The target was tail completion protein gp17 from Pseudoalteromonas.

Target sequence: MINTAVTQILYQLSDEVYEREVPSNAILPALCYRPVTDRPNETLDLTGYREARYQISAVATNSTEAAALAKQLRNHLKHLAGAFEGINISLIKEENTTPDFSGDPNVYRSIIDFTFYYGEQP

Starting nanobody (VHH) binder, numbered sequentially along the chain: EVQLQESGGGLVQAGGSLRLSCAASGSLSSVYGMGWYRQAPGKQREVVAVIRSSGRTYYVDSVKGRFTISRDNAKNTVYLQMNSLKPEDTAVYYCNVLTLDPSYDDEWGKGTLVTVSS

Predicted complex (target, then binder):
């Protein structure tokens, strides 16, 4: 299951990893992920490969720290291929960034979409 | 401005062992971990192991149980103990830092070559 691999990969970068939202009592900085889609690979329409889109947020108490964690996330994911928790990841593609519209004065987010191209080994 | 120096590579028979070292120097205050990566000919660079300043470790599936990452905090040095080596472990091995310094751009060194013969 791709979600298990994504979670393990994010734990390489942070002890604080959350799905969908960061709790109000969480220790920051943290990573938060939100699954967006998971579908067959449209380009090659073959062989059981899939693409999963995730929105991943670097969440911190100030904008500099959030940006720094997001930069580390970008750098780490571009060198990440191979098998993680039994999921073979062939490519991770950065798609876009999303502005933080929440307006919470105590929380800063840097929000980036990634597509994970993956297959399960037979 | 982080400087990284990898060492410890060489030629070894399958089933053998090697220990890699990575010494870090320069501006390390925002460094919270270090990692080992490898690149075989014609392949993408992949993460092998990560150790964070807390002592927590991670390994790619293919090396679990055979490789151990460790850290000497006093020397800012990270080690990769590689046991039960296989020909598919043949690669150039690189280290890098995990850092929250927004001015740091990844600067990969020359690495250290590990060749595992059958």
């Amino acid at each position: 299951m791709i979600n298990t691999a994504v979670t393990q990969i994010l734990y390489q970068l942070s002890d604080e990893v959350y799905e969908r939202e960061v709790p109000s009592n969480a220790i920051l900085p943290a990573l938060c992920y939100r699954p967006v889609t998971d579908r067959p690979n449209e380009t090659l329409d073959l062989t059981g490969y899939r693409e999963a889109r995730y929105q991943i947020s670097a969440v911190a108490t100030n904008s500099t720290e959030a940006a720094a964690l997001a930069k580390q996330l970008r750098n780490h994911l571009k060198h990440l291929a191979g098998a993680f928790e039994g999921i073979n990841i062939s490519l991770i593609k950065e798609e876009n960034t999303t502005p933080d519209f929440s307006g919470d004065p105590n929380v800063y987010r840097s929000i980036i979409d990634f597509t994970f191209y993956y297959g399960e080994q037979p | 401005e982080v400087q990284l120096q990898e060492s410890g590579g060489g030629l070894v028979q399958a089933g053998g062992s090697l220990r890699l070292s990575c010494a870090a120097s320069g501006s390390l205050s925002s460094v919270y971990g270090m990692g080992w990566y490898r690149q075989a000919p014609g392949k993408q660079r992949e993460v092998v192991a990560v150790i964070r300043s807390s002592g927590r470790t991670y390994y790619v599936d293919s090396v679990k149980g055979r490789f151990t990452i460790s850290r000497d905090n006093a020397k800012n040095t990270v080690y990769l103990q590689m046991n039960s080596l296989k020909p598919e472990d043949t690669a150039v091995y690189y280290c890098n830092v995990l850092t929250l310094d927004p001015s740091y751009d990844d600067e990969w060194g020359k690495g250290t070559l590990v060749t595992v013969s059958s």

All structures and outcomes below were computed predictions, and none was confirmed by experiment.

## Design 1: S54->R

S54->R left the binder no more or less sticky in the prediction, and the starting design remained the current lead. In CDR2, S54 had only grazed target D15, whereas arginine formed a salt bridge with it. Binder R52 and R56 already paired with D15, so a third positive charge may have added little.

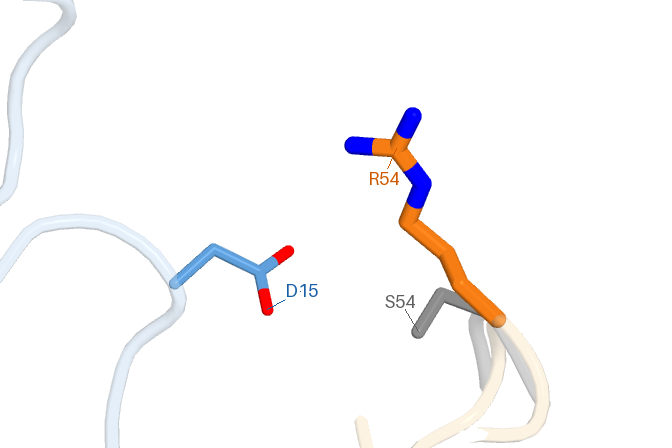
S54->R beside target D15, with the old side chain in gray, the new one in orange and target residues in blue. Only one of the repeated predictions is pictured each time, with dashes for its possible hydrogen bonds; a bond that most other predictions lack is treated as absent in the text.

## Design 2: D101->N and S103->G

With D101->N and S103->G, predicted affinity was maintained, and the lead was unchanged. In CDR3, position 101 made no steady target contact with either residue, and position 103 only brushed target K71 before and after. Neither side chain appeared to contribute much.

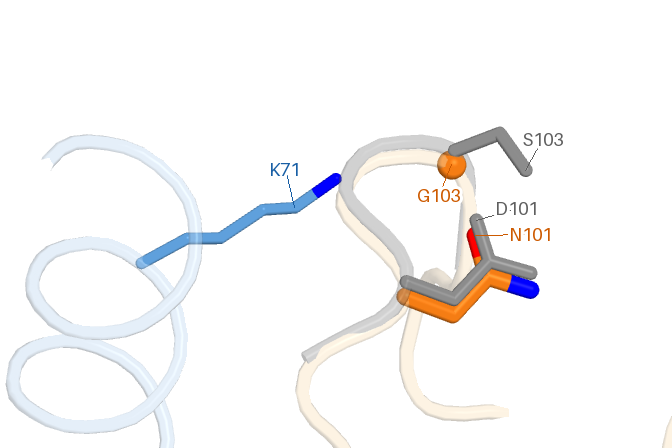
D101->N and S103->G, with target K71.

## Design 3: R52->N

Carrying R52->N, the binder was predicted to be far weaker than the current lead. In CDR2, R52 had rested against target S14 and D15 and formed a salt bridge with D15. The variant could not be placed reliably on the target, suggesting that short, neutral asparagine had removed an anchor.

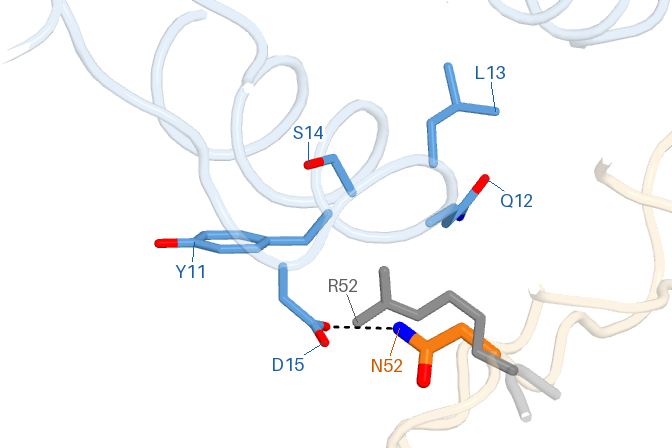
R52->N, with target residues Y11 through D15.

## Design 4: D106->E

D106->E made the binder stickier in the prediction, and this design became the current lead. In CDR3, D106 had touched only target N75. Glutamate kept that contact, packed against and hydrogen-bonded to target H79, and formed a salt bridge with target K78. Its extra methylene group probably carried the same charge farther along the target helix.

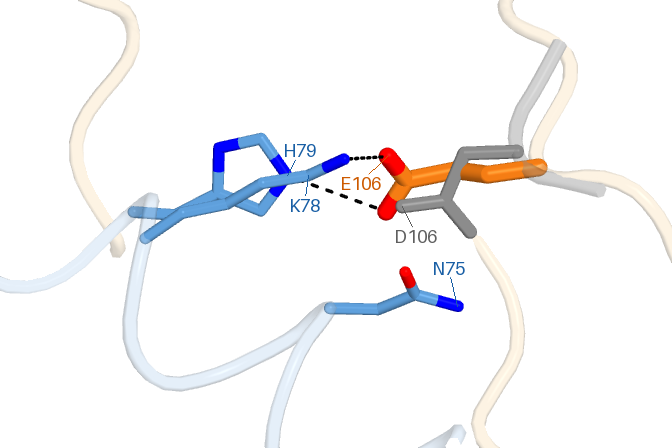
D106->E, with target N75, K78 and H79.

## Design 5: R52->K and S103->Y

Predicted affinity fell sharply with R52->K and S103->Y, and both were discarded. Lysine kept the salt bridge to target D15 and hydrogen-bonded to the target backbone, but binder V50 and L98 lost their packing against target Q12 and L13, respectively. Position 103 remained peripheral. Charge alone may not have replaced arginine's broad, flat tip, although the two substitutions were not separated.

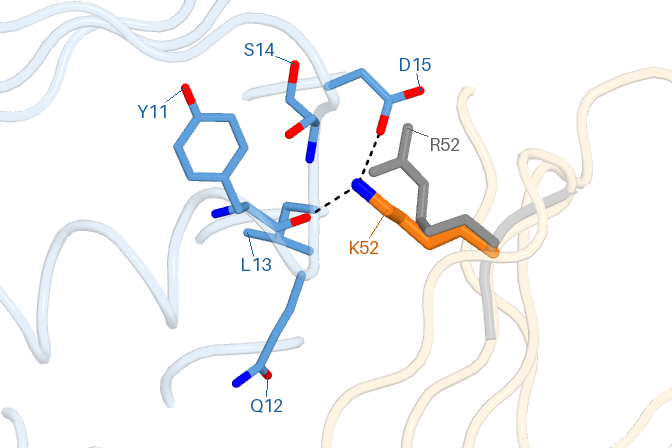
R52->K, with target residues Y11 through D15.

## Design 6: Y58->F

Carrying Y58->F, the binder was expected to bind much like the current lead, which was retained. In CDR2, Y58 had lain against target Q8, Y11 and Q12 and hydrogen-bonded to the backbone of Y11. Phenylalanine lost that bond and the Q8 contact but kept the rest, so the hydroxyl appeared dispensable.

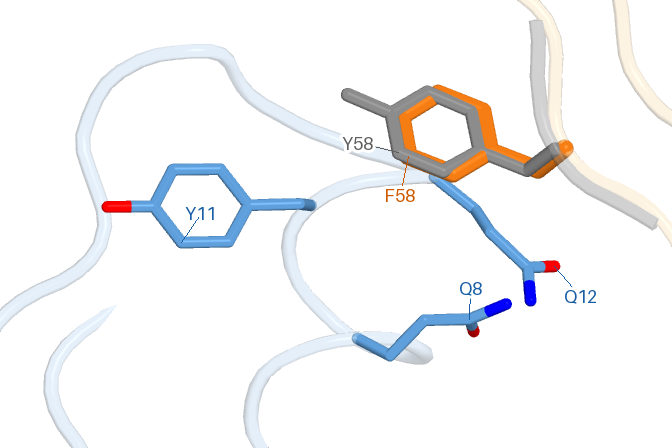
Y58->F, with target Q8, Y11 and Q12.

## Design 7: S103->G and E106->Q

S103->G and E106->Q rendered the binder less sticky in the prediction, and neither was kept. Glutamine retained the contact with target N75 and the hydrogen bond to H79, but lost the H79 packing and the K78 salt bridge. Binder V50 also left target Q12. Because S103->G had been tolerated in design 2, the change at 106 was the likelier cause, though it was not tested alone.

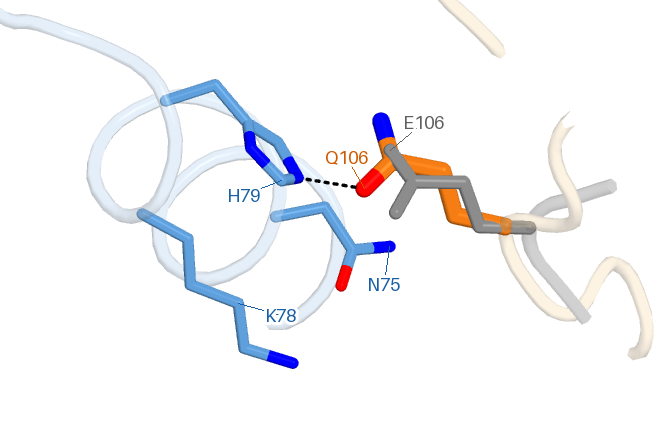
E106->Q, with target N75, K78 and H79.

## Design 8: V50->L and L100->A

Predicted affinity worsened greatly with V50->L and L100->A, so the lead stood. V50 in CDR2 had packed against target Q12, and L100 in CDR3 against target A68 and L69. The variant had no dependable binding pose. Leucine may have crowded the first site, or alanine may have left the second, hydrophobic site unfilled.

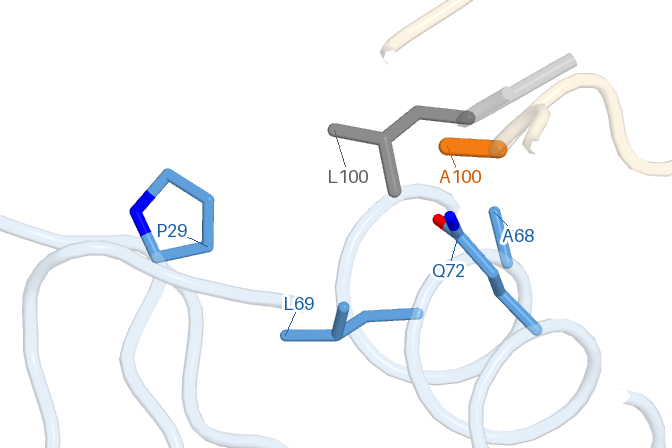
L100->A, with target P29, A68, L69 and Q72.

## Design 9: Y32->I and Y58->F

Carrying Y32->I and Y58->F, the binder was predicted to be stronger, and it became the current lead, with E106 retained. In CDR1, Y32 had packed against target L13 and hydrogen-bonded to its backbone, whereas isoleucine scarcely reached it. F58 covered target Q8, Y11 and Q12. Binder R52 gained packing against target Q12 and L13, and R56 against target Y11, while E106 lost its salt bridge to target K78.

Y58->F alone had been neutral, which pointed to Y32->I or to the combination. The smaller residue at 32 may have let CDR2 settle more closely onto the target.

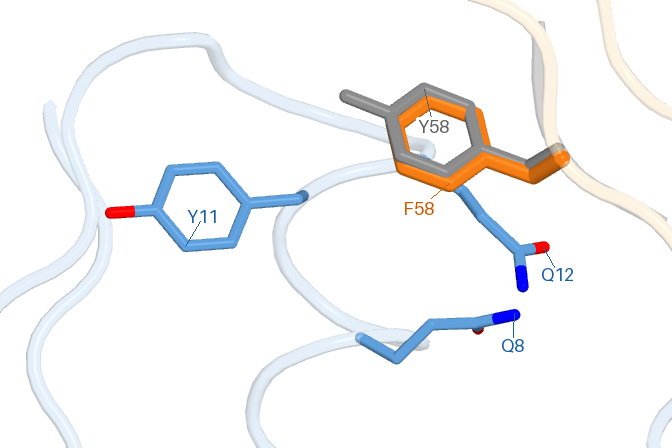
Y58->F, with target Q8, Y11 and Q12.

## Design 10: L98->S and S103->D

L98->S and S103->D made the binder less sticky in the prediction and were dropped. In CDR3, L98 had packed against target L13, Q72 and H76, while serine only skimmed the first two. D103 had no steady contact, and binder P102 lost its backbone hydrogen bond to target K71. Reduced hydrophobic packing at 98 was a plausible cause, but the added charge at 103 could not be excluded.

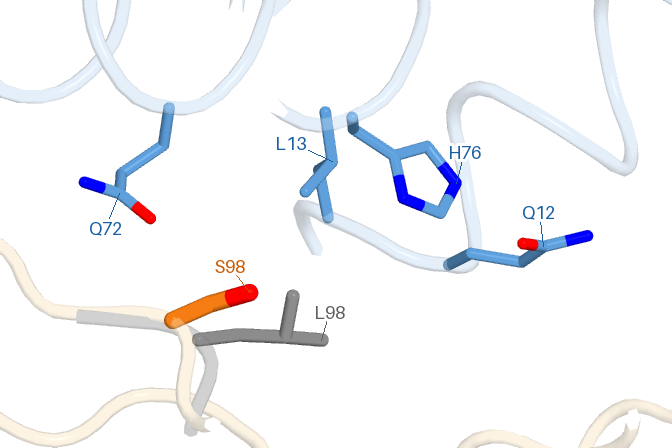
L98->S, with target Q12, L13, Q72 and H76.

## Design 11: R52->I and Y104->V

Predicted affinity dropped steeply with R52->I and Y104->V, and the lead was kept. Of arginine's contacts with target Q12, L13, S14 and D15, isoleucine retained only Q12 and could form no salt bridge. The binder's framework also lost contacts with target H79 and A81. In CDR3, V104 preserved the backbone hydrogen bond to target K71, making position 52 the more likely source of the loss.

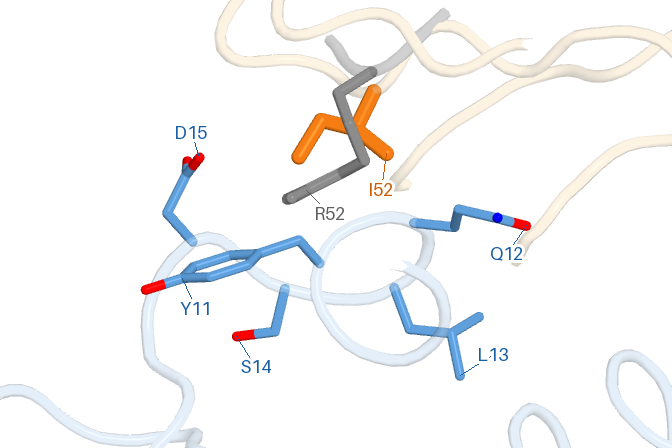
R52->I, with target residues Y11 through D15.

## Design 12: R52->Y

Carrying R52->Y, the binder was predicted to be much weaker than the current lead. Tyrosine reached target S14 and D15 and hydrogen-bonded to the backbone of target Y11, but could not replace the salt bridge. The pose shifted: binder framework residues Y37, E46 and V47 lost contacts with target H79 and A81, and binder D61 came near the like-charged target E85. R52 therefore seemed to help position the whole binder.

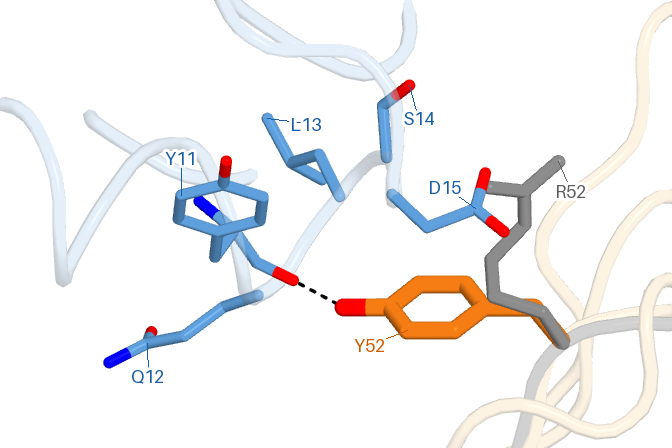
R52->Y, with target residues Y11 through D15 and the old binder laid onto the new pose.

## Design 13: Y104->W

Y104->W left the predicted stickiness about the same and was not adopted. Both residues hydrogen-bonded to target K71 through their backbone, and the larger ring found no new contact. This fitted a position that used its main chain rather than its side chain.

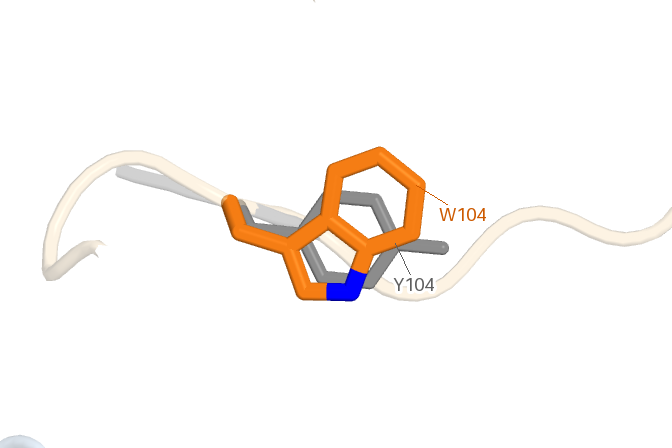
Y104->W, with no target residue close enough to be drawn.

## Design 14: R56->Y and P102->G

With R56->Y and P102->G, predicted affinity worsened severely, and both were rejected. In CDR2, R56 had packed against target Y11 and paired with target D15. In CDR3, P102 had touched target T64 and made a backbone hydrogen bond to target K71. No reliable pose emerged for the variant. The lost charge, a more flexible loop, or both could have been responsible.

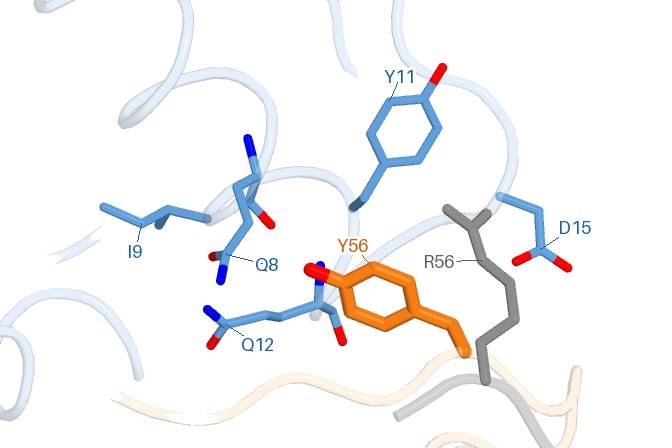
R56->Y, with target Q8, I9, Y11, Q12 and D15 and the variant laid onto the earlier design's pose.

## Design 15: F58->V

Carrying F58->V, the binder was expected to be far weaker than the current lead. Valine still touched target Y11 and Q12 but missed Q8. Binder E46 left target A81, and binder D61 approached target E85, while E106 regained its salt bridge to target K78. Since tyrosine and phenylalanine had both served at 58, the broad aromatic ring probably mattered more than hydrophobicity alone.

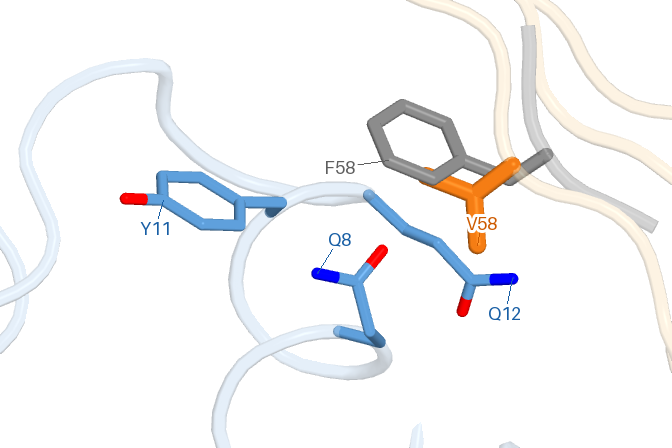
F58->V, with target Q8, Y11 and Q12.

## Design 16: R52->Y and L98->V

R52->Y and L98->V rendered the binder far less sticky in the prediction, and the lead stood. Tyrosine hydrogen-bonded along the target backbone from Y11 to S14, but the salt bridge from position 52 to target D15 was gone. Valine made only glancing contacts, and the framework changes of design 12 recurred. R52->Y alone had already caused a large loss, so the effect of L98->V remained unclear.

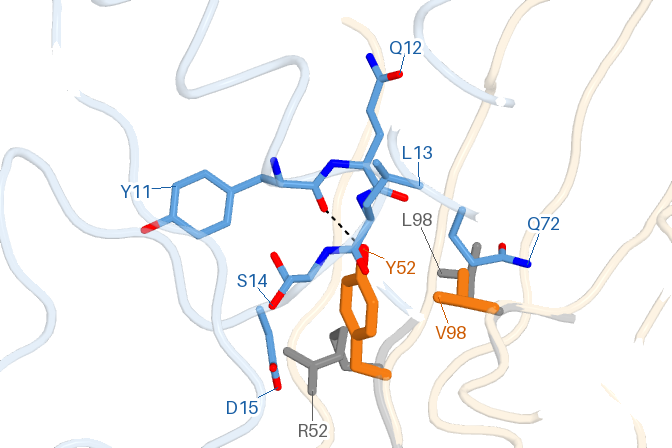
R52->Y and L98->V, with target residues Y11 through D15 and Q72, and the old binder laid onto the new pose.

## Design 17: L98->P

Predicted affinity declined with L98->P, which was not kept. Proline packed against target Q72 but no longer against L13 or H76, and binder P102 lost its backbone hydrogen bond to target K71. As with serine in design 10, a shorter side chain apparently failed to span this site. Proline may also have strained the loop.

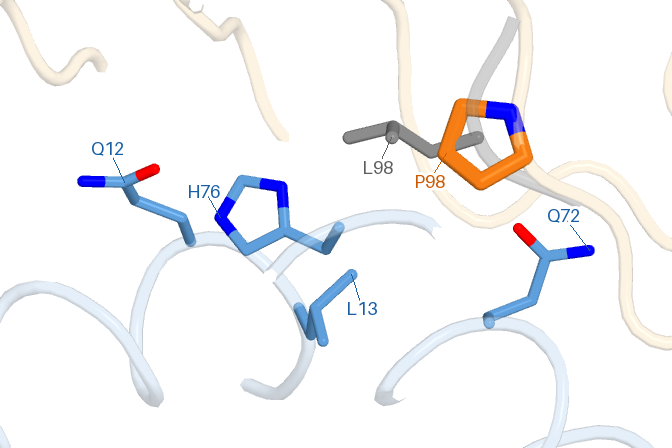
L98->P, with target Q12, L13, Q72 and H76.

## Design 18: T99->I

Carrying T99->I, the binder was predicted to be no different from the current lead, which was retained. This CDR3 position hydrogen-bonded to target Q72 through its backbone with either residue, which probably explained the tolerance. Binder P102 gained packing against target A68, while R52, R56 and L98 each lost a contact.

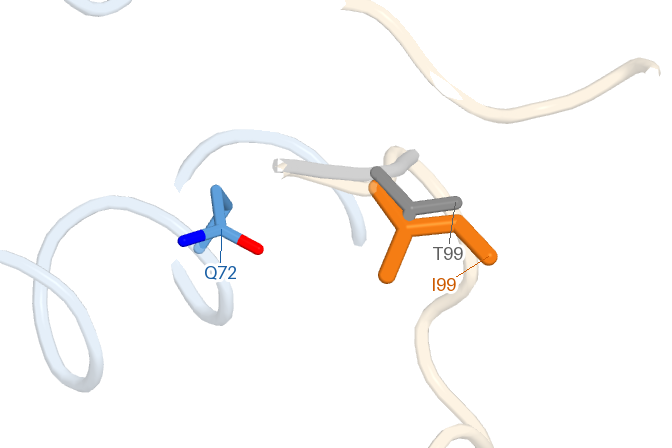
T99->I, with target Q72.

## Design 19: R52->N and F58->T

R52->N and F58->T made the binder much less sticky in the prediction, and neither was adopted. Asparagine hydrogen-bonded to target D15 and the backbone of target Y11, but lacked arginine's salt bridge and packing. Threonine touched only target Q12, losing Q8 and Y11. The result agreed with designs 3 and 15, in which shortening either side chain alone had been very costly.

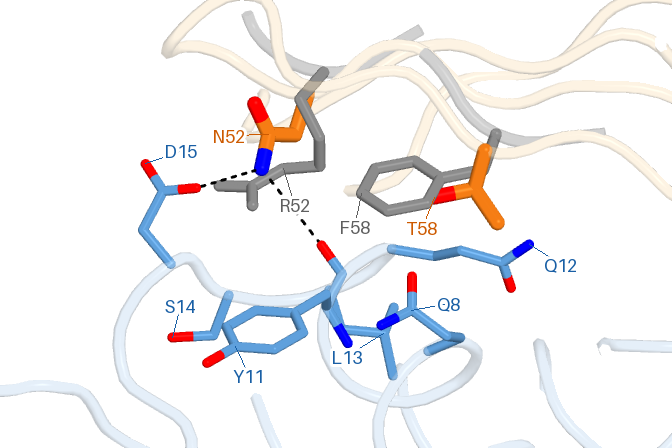
R52->N and F58->T, with target Q8 and residues Y11 through D15.

## Final design

Design 9 was the best overall. It carried Y32->I, Y58->F and D106->E, had a confidently modelled interface, and was predicted to bind far better than the starting design.

Final sequence: EVQLQESGGGLVQAGGSLRLSCAASGSLSSVIGMGWYRQAPGKQREVVAVIRSSGRTFYVDSVKGRFTISRDNAKNTVYLQMNSLKPEDTAVYYCNVLTLDPSYDEEWGKGTLVTVSS

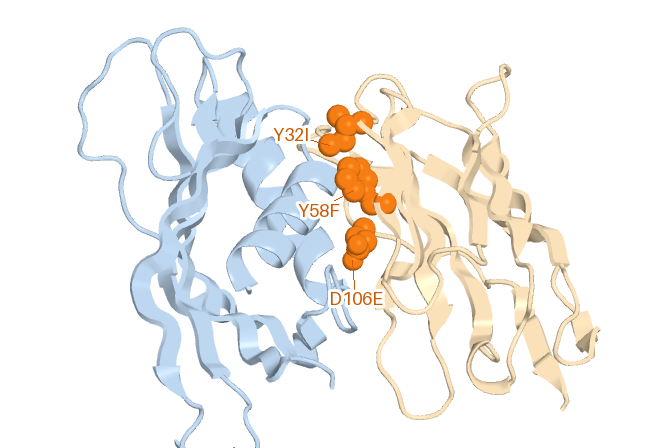
The final complex, with the target in pale blue, the binder in pale orange and the side chains that differ from the start as orange spheres.

## What the predictions favored

The predictions favored a close fit of CDR2 against target residues Q8 to D15. This called for arginine at binder position 52, which combined packing with a salt bridge to target D15, and an aromatic ring at 58. Isoleucine at 32 was favored alongside F58. In CDR3, leucine at 98 best spanned target L13, Q72 and H76, and glutamate suited position 106 near target H79. Its salt bridge to target K78 did not seem essential, being absent from the best design and present in several poorer ones.

Binder V50, R56, L100 and P102 appeared worth keeping, although each was changed only as part of a pair. The binder's framework, including Y37, V47, V60, D61, K64 and W108, covered target H79 to G86, but its side chains were never varied. Binder positions 54, 99, 101, 103 and 104 tolerated some substitutions without predicted gain. The changes to avoid were replacing R52, removing the ring at 58, shortening L98 and, less certainly, neutralizing E106.